The starting design is an 81-residue minibinder directed at the bacterial addiction module toxin RelE.

Target sequence: MRVFKTKPFTRFARKEGINDAKLVEAVLEMEKGLDVVDMGGGLFKKRVARPGGGKRGGYRTAIAYREGMRSVFLHGFPKNDKANLTDEELAQLKKFAKLYL

Starting binder: QKPEPVLEIEVRFLKKSGKILVIIFKPDVTNKNYKKYKKKLKKKFKGVKFKVKDNKLYLIAKTMKEALAVIFEVYDLVYAQ

Modelled complex:
């Protein structure tokens, strides 16, 4: 499994204190189907655990994922973000995911 | 402690040419470490332009499919040591 992150995601991760070890851990959990939502078209929404916090308080991330091949962290959502993506946000993220898959 | 095998990338679509620019930001790509795999990379992807600048690897490919193939090869070359 190859793990990638985009520049915009890197800015989010640095701001929120999410290190690369947490990203690798999240991909391993994703391969097991833990705390992941299939959004279609190879796009997945995945919670990444906070340092010292439980999964409930974790960060929501958008990942372009092809099992056994690659995972690309595309986007991170702030803690105070809405529970669901708008249709437009989802369509844009699906478009980005398709580019990496 | 060794760095985790996560490659930081950016992909841009070049409007004028219709080509794909990829920038690899991390881990750092220096002229010294690039020399280790430069020949293999250029031989495998003859249609792709490569440049190292400011500890980053820049590449220009004709299609997104070609760009992805290069990115995966770079990943394997960087982390296969």
């Amino acid at each position: 499994m190859r793990v990638f992150k985009t520049k915009p995601f890197t800015r989010f991760a640095r701001k929120e204190g999410i290190n690369d070890a947490k990203l690798v851990e999240a991909v391993l959990e994703m391969e097991k189907g833990l705390d992941v939502v299939d959004m279609g078209g190879g796009l997945f929404k995945k919670r990444v655990a906070r340092p010292g916090g439980g999964k409930r308080g974790g960060y929501r991330t958008a990942i372009a994922y092809r099992e056994g091949m690659r995972s690309v962290f595309l986007h991170g959502f702030p803690k105070n973000d809405k529970a669901n993506l708008t249709d437009e946000e989802l369509a844009q993220l699906k478009k980005f995911a398709k580019l990496y898959l | 402690q060794k760095p985790e095998p996560v490659l930081e990338i950016e992909v841009r679509f070049l409007k004028k040419s219709g080509k794909i620019l990829v920038i690899i930001f991390k881990p750092d790509v220096t002229n010294k470490n690039y020399k280790k795999y430069k020949k293999k990379l250029k031989k495998k992807f003859k249609g792709v332009k490569f440049k190292v600048k400011d500890n980053k690897l820049y590449l220009i490919a004709k299609t997104m499919k070609e760009a992805l193939a290069v990115i995966f090869e770079v990943y394997d070359l960087v982390y296969a040591q």

The binder's first strand pairs with a target strand, Leu7 and Ile9 making backbone hydrogen bonds to the target's Val3, Lys5 and Lys7. Alongside, the binder's second helix rests against the target's Arg2, Phe4, Arg70, Leu99 and Tyr100. All structures and changes in binding described here are computed, not measured. Each mutant is compared with the baseline, the best design up to that point.

## Mutant 1

Val6Lys/Tyr75Phe, scored against the target, shows a predicted loss in affinity. In the baseline, the binder's loop residue Val6 touches target Val3, Phe4, Lys5 and Asp20, while helical Tyr75 lies against Arg2 and Phe4. The mutant cannot be placed reliably, so the costs of adding a charge and removing a hydroxyl remain unclear.

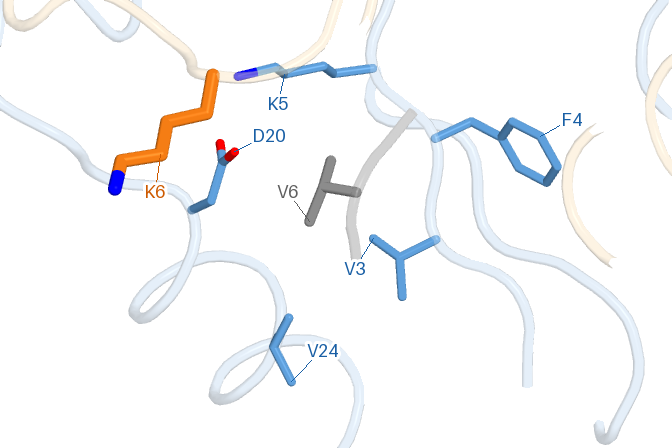
Val6Lys overlaid on the baseline pose near target Val3, Phe4, Lys5 and Asp20, with the old side chain gray, the new one orange and target residues blue. Throughout, dashed lines are the polar contacts of just the one model drawn; a bond that most other predictions lack is treated as absent in the text.

## Mutant 2

Following Leu7Phe/Ile9Asn, the target is predicted to be bound far worse than by the baseline. Both original residues join the strand pairing and touch target Phe4, and Ile9 also reaches Tyr100. No dependable pose emerges. A bulky ring or a short polar group may disturb the pairing, but their effects cannot be separated.

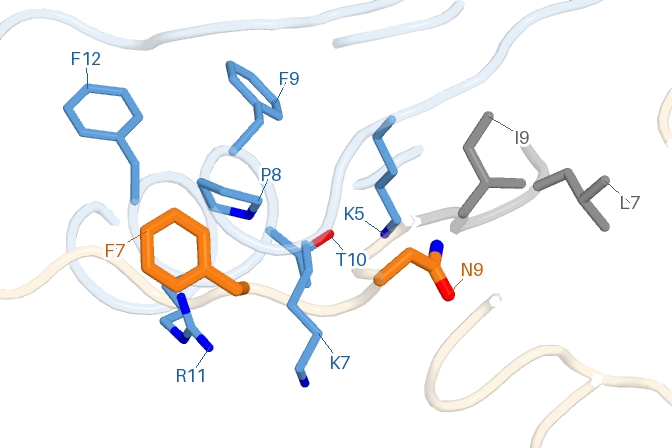
Leu7Phe/Ile9Asn overlaid on the baseline pose near target Lys5, Lys7 and Thr10.

## Mutant 3

For Ile71Met, the computed verdict is an improved binder. This helix position contacts target Phe4 before and after. The binder's Tyr75 gains contact with target Val3, while its Val6 loses Phe4. Flexible, unbranched methionine may let the helix settle more comfortably against the aromatic ring. This mutant becomes the baseline.

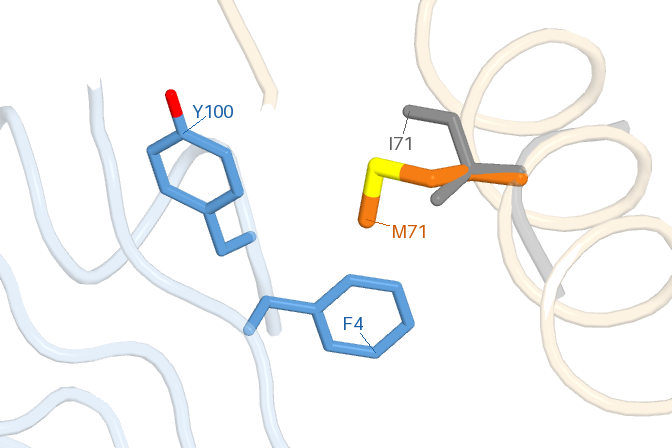
Ile71Met beside target Phe4 and Tyr100.

## Mutant 4

Tyr75Ser gives a large predicted loss in affinity. Tyrosine covers target Arg2, Val3 and Phe4; serine hydrogen-bonds to Arg2 and still touches Phe4, but gives up Val3. The binder's Phe72 also loses Arg2, and its Glu4 leaves target Asp20 and Ala21. New polar contacts, including a salt bridge from binder Glu8 to target Lys5, apparently cannot replace the ring's broad surface.

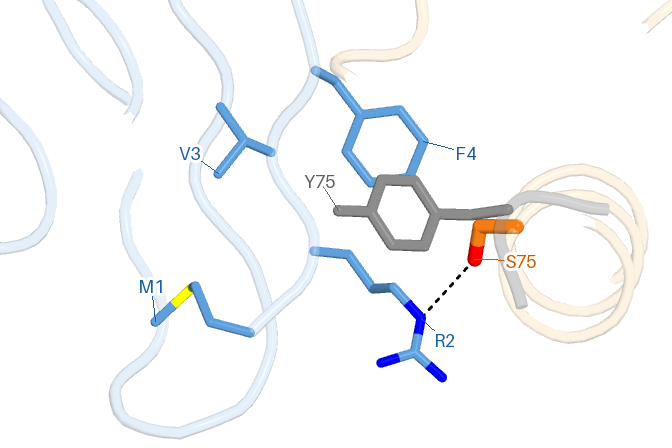
Tyr75Ser beside target Arg2, Val3 and Phe4.

## Mutant 5

With Asn33Gln/Phe72Asp, the target is expected to be bound far better than by the baseline. Position 33, in the binder's first helix, has no persistent target contact in either form. Phe72 lies against target Arg2, Phe4 and Arg70, whereas aspartate gives up Phe4 and forms salt bridges with both arginines. The binder's Val6, Met64 and Leu68 also gain contacts with target Leu23, Tyr100 and Arg70, respectively. Charge complementarity is the likeliest explanation, although neither substitution is tested alone. Both are carried forward.

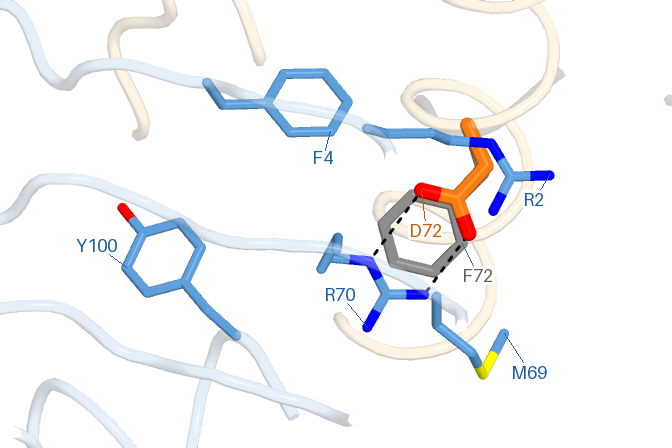
Phe72Asp beside target Arg2, Phe4 and Arg70.

## Mutant 6

The model judges Ile9Leu/Asp72Tyr a severely impaired binder. The pose shifts: Leu9 pairs with target Val3 in place of Lys5 and Lys7, and Tyr72 moves to Asn19 and Ala21. The binder's Met71 also loses target Phe4. Removing the acid's salt bridges plausibly releases the helix, though the altered shape at position 9 may contribute.

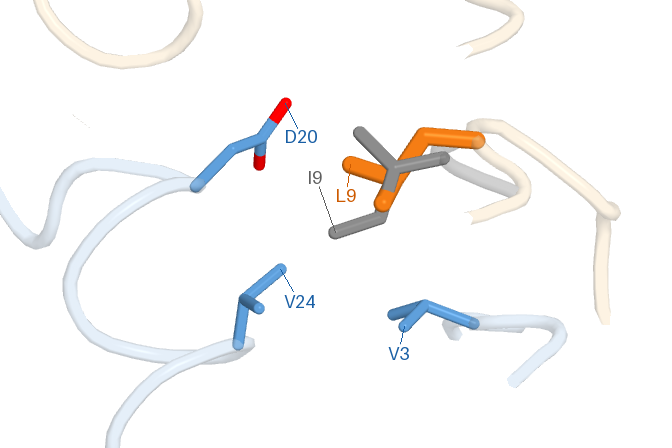
Ile9Leu near target Val3, Asp20 and Val24, with the baseline binder overlaid on the new pose.

## Mutant 7

Val6Tyr/Tyr75Asp shows a large drop in computed affinity. The binder adopts another pose, with Tyr6 leaving valine's site by target Val3, Asp20 and Leu23 to bond with the Lys5 backbone and touch Lys7. Asp75 abandons the Arg2–Phe4 stretch and hydrogen-bonds to the backbone of target Asp20, bringing like charges together. Either added bulk in the loop or the missing ring on the helix could be responsible.

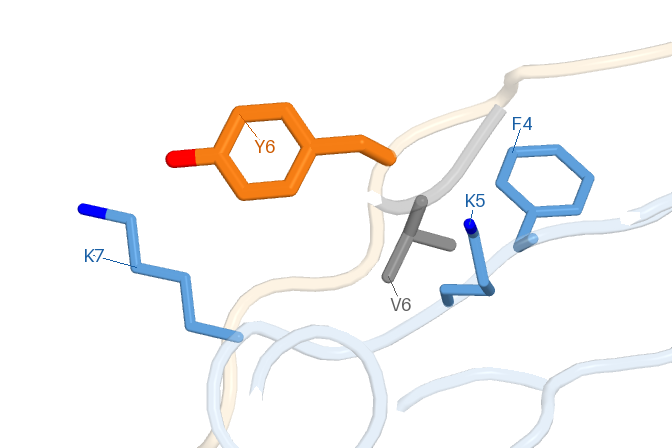
Val6Tyr near target Phe4, Lys5 and Lys7, with the baseline binder overlaid on the new pose.

## Mutant 8

After Met71Asp/Tyr75Arg, predicted binding is far weaker than the baseline's. Both helix positions lose target Phe4 as the pose shifts. Asp71 forms a salt bridge with target Arg2, but Arg75 brings a positive charge close to that same residue. Exchanging the nonpolar cover of Phe4 for charges probably costs more than the bridge returns.

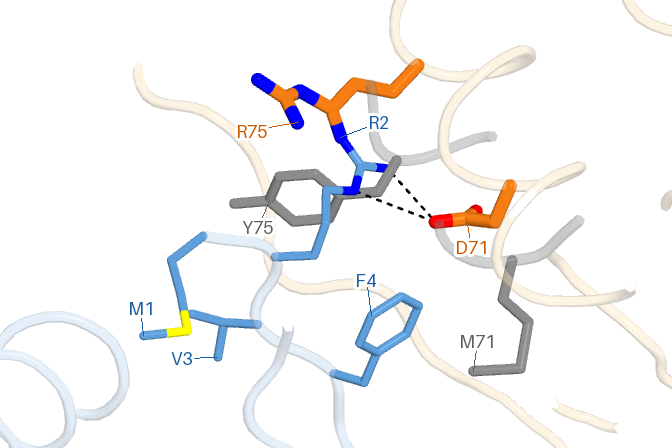
Met71Asp/Tyr75Arg beside target Arg2, Val3 and Phe4.

## Mutant 9

Glu4Thr/Leu68Phe is rated an impaired binder by the model. In the loop, Glu4 only grazes target Val24, whereas threonine contacts Asp20. On the helix, Phe68 keeps leucine's contacts with target Arg70 and Tyr100 and adds Leu99. However, the binder's Met64 loses Tyr100 and its Glu10 loses target Lys7. The larger ring may displace its neighbours, though the loop substitution could share the cost.

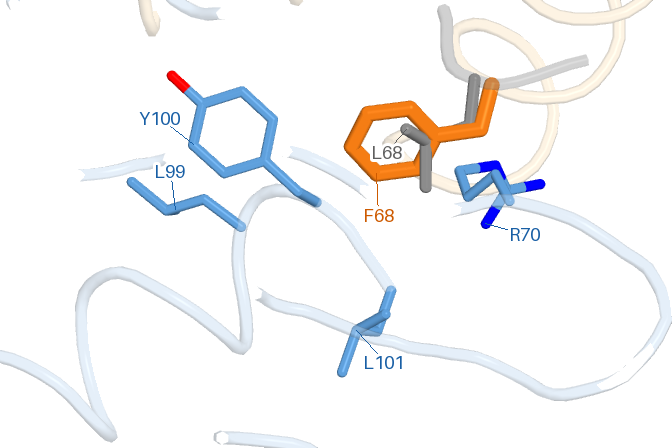
Leu68Phe beside target Arg70, Leu99 and Tyr100.

## Mutant 10

Tyr75Asp alone produces a large predicted loss in affinity. As in mutant 7, the binder is repositioned, with aspartate near target Asn19 and the like-charged Asp20. This substitution is therefore damaging without any change at Val6. Together with the serine result, it suggests that position 75 needs a large ring over target Arg2, Val3 and Phe4.

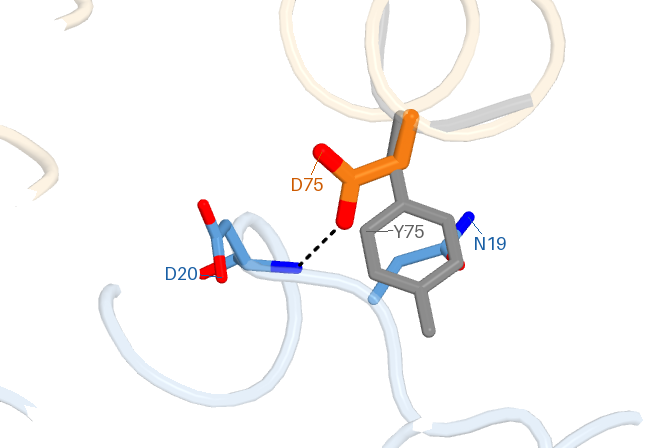
Tyr75Asp near target Asn19 and Asp20, with the baseline binder overlaid on the new pose.

## Mutant 11

Following Leu7Thr, the target is expected to be held far less tightly than by the baseline. In a changed pose, threonine keeps a backbone bond to target Lys5 but loses both the bond to Val3 and the contact with Phe4. Threonine generally suits strands, so the loss more likely reflects leucine's size and hydrophobic fit.

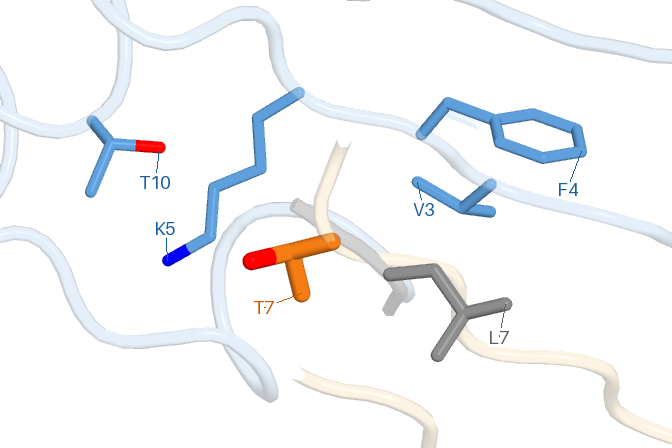
Leu7Thr beside target Val3, Phe4 and Lys5.

## Mutant 12

The computed verdict on Glu8Gln/Asp76Thr is an equivalent binder. On the strand, glutamine preserves glutamate's contacts with target Lys5 and Thr10. On the helix, threonine gives up the salt bridge and only brushes target Arg2. That bridge seems dispensable, perhaps because the binder's Asp72 already engages Arg2. The baseline is retained.

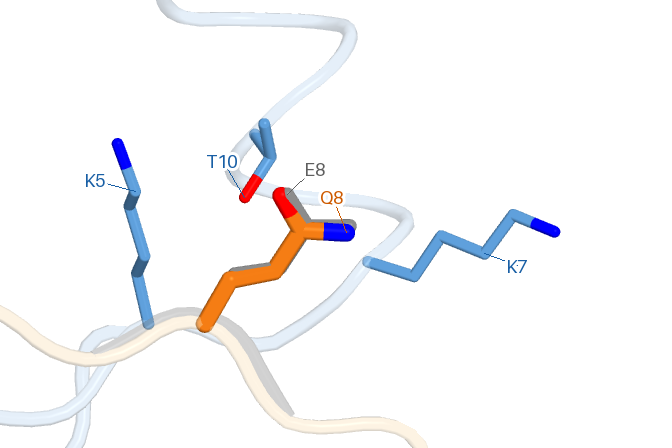
Glu8Gln beside target Lys5, Lys7 and Thr10.

## Mutant 13

Glu4Pro/Lys26His yields a predicted gain in affinity. Proline rests on target Val24, which glutamate scarcely reaches. In another loop, His26 just meets target Asp20, where lysine has no lasting contact. The binder's Glu8 also gains contact with target Lys7 and a hydrogen bond to Thr10. Proline may stiffen the approach to the strand while offering a nonpolar surface, but its share of the gain is unknown. Both substitutions enter the baseline.

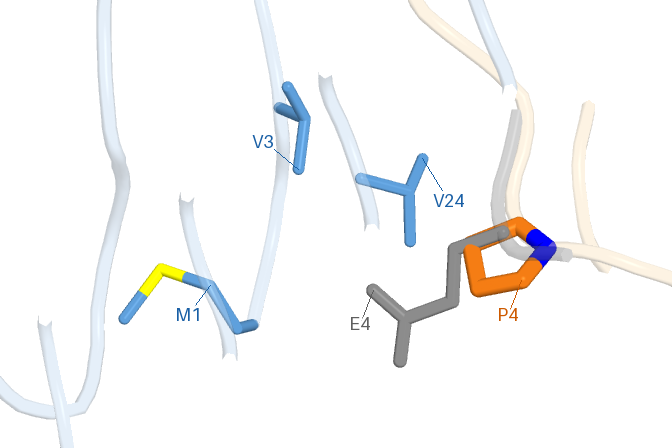
Glu4Pro beside target Met1, Val3 and Val24.

## Mutant 14

With Ile9Gln, the target is predicted to be bound about as well as by the baseline. Glutamine still touches target Phe4 and Tyr100, losing the backbone bond to Lys7 but adding a hydrogen bond to Tyr100. The binder's Met71 now reaches Tyr100 too. These changes appear to balance, so this position can accept a polar residue. Ile9 stays.

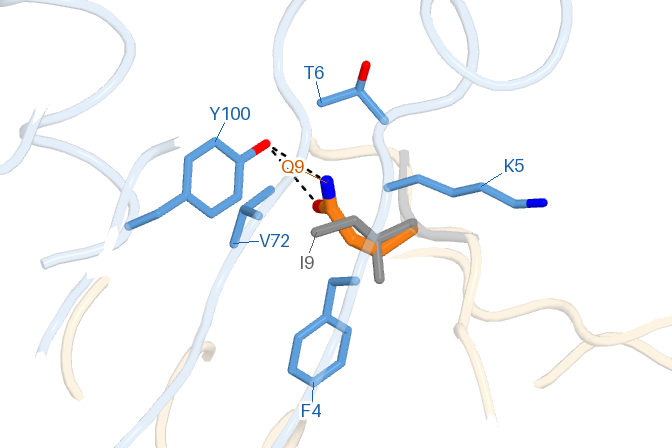
Ile9Gln beside target Phe4, Lys5 and Tyr100.

## Mutant 15

Val6Thr is modelled as an equivalent binder. Threonine keeps valine's contacts with target Val3, Phe4, Lys5 and Asp20, losing only Leu23. Their similar branched shapes probably explain the tolerance. Val6 stays.

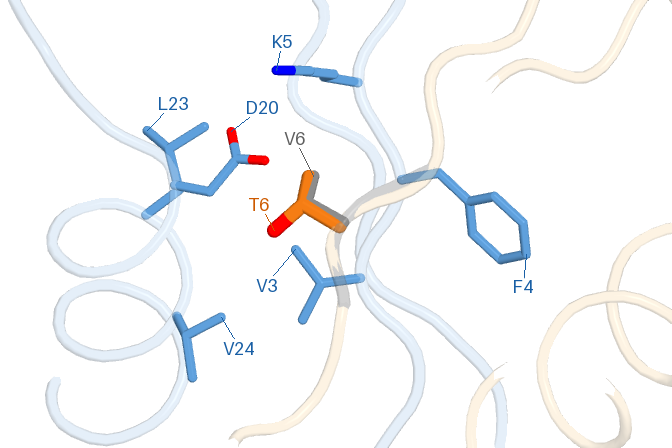
Val6Thr beside target Val3, Phe4, Lys5, Asp20 and Leu23.

## Mutant 16

Glu8Asp leaves predicted affinity essentially unchanged. The shorter acid loses target Lys7 and Thr10 but forms a salt bridge with Lys5, apparently an even exchange. The baseline is retained.

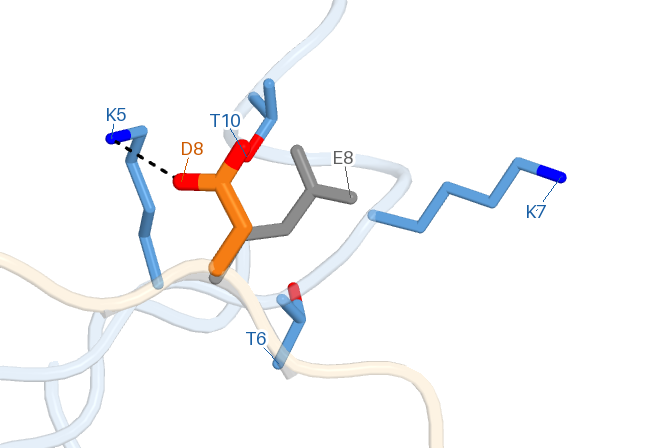
Glu8Asp beside target Lys5, Lys7 and Thr10.

## What the target favors

The best design is mutant 13, which carries Glu4Pro/Lys26His/Asn33Gln/Ile71Met/Phe72Asp. It has a confidently modelled interface and is predicted to bind far better than the start.

Final binder: QKPPPVLEIEVRFLKKSGKILVIIFHPDVTNKQYKKYKKKLKKKFKGVKFKVKDNKLYLIAKTMKEALAVMDEVYDLVYAQ

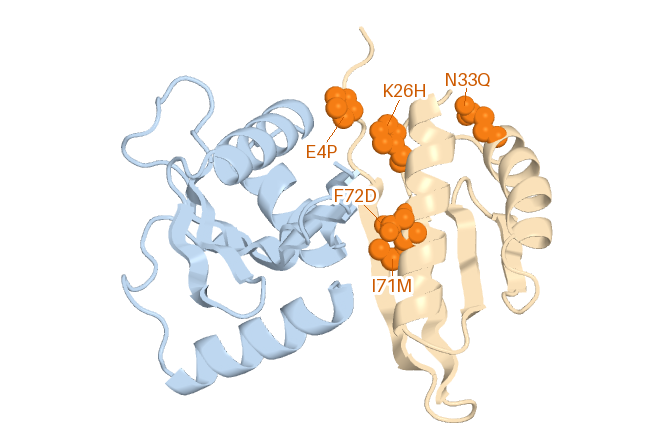
The final complex, with the target pale blue, the binder pale orange and side chains that differ from the start as orange spheres.

The predictions favor a binder that pairs a strand with target Val3 through Lys7 and surrounds target Phe4 with substantial, uncharged side chains: leucine at binder position 7, methionine at 71 and tyrosine at 75. Aspartate at 72, bridging target Arg2 and Arg70, accompanies the largest gain. Proline at 4, against target Val24, also appears favorable, though it too is tested only in combination. Binder Met64 and Leu68 extend the nonpolar surface to target Tyr100.

There is latitude elsewhere on the binder. Position 6 accepts valine or threonine, position 8 either acid or glutamine, and position 9 isoleucine or glutamine, while the acid at 76 seems optional. The clearest things to avoid are small polar replacements for Leu7 or Tyr75. Evidence from paired substitutions also argues against removing the acid at 72, enlarging Leu68, or placing charges where the helix covers target Phe4.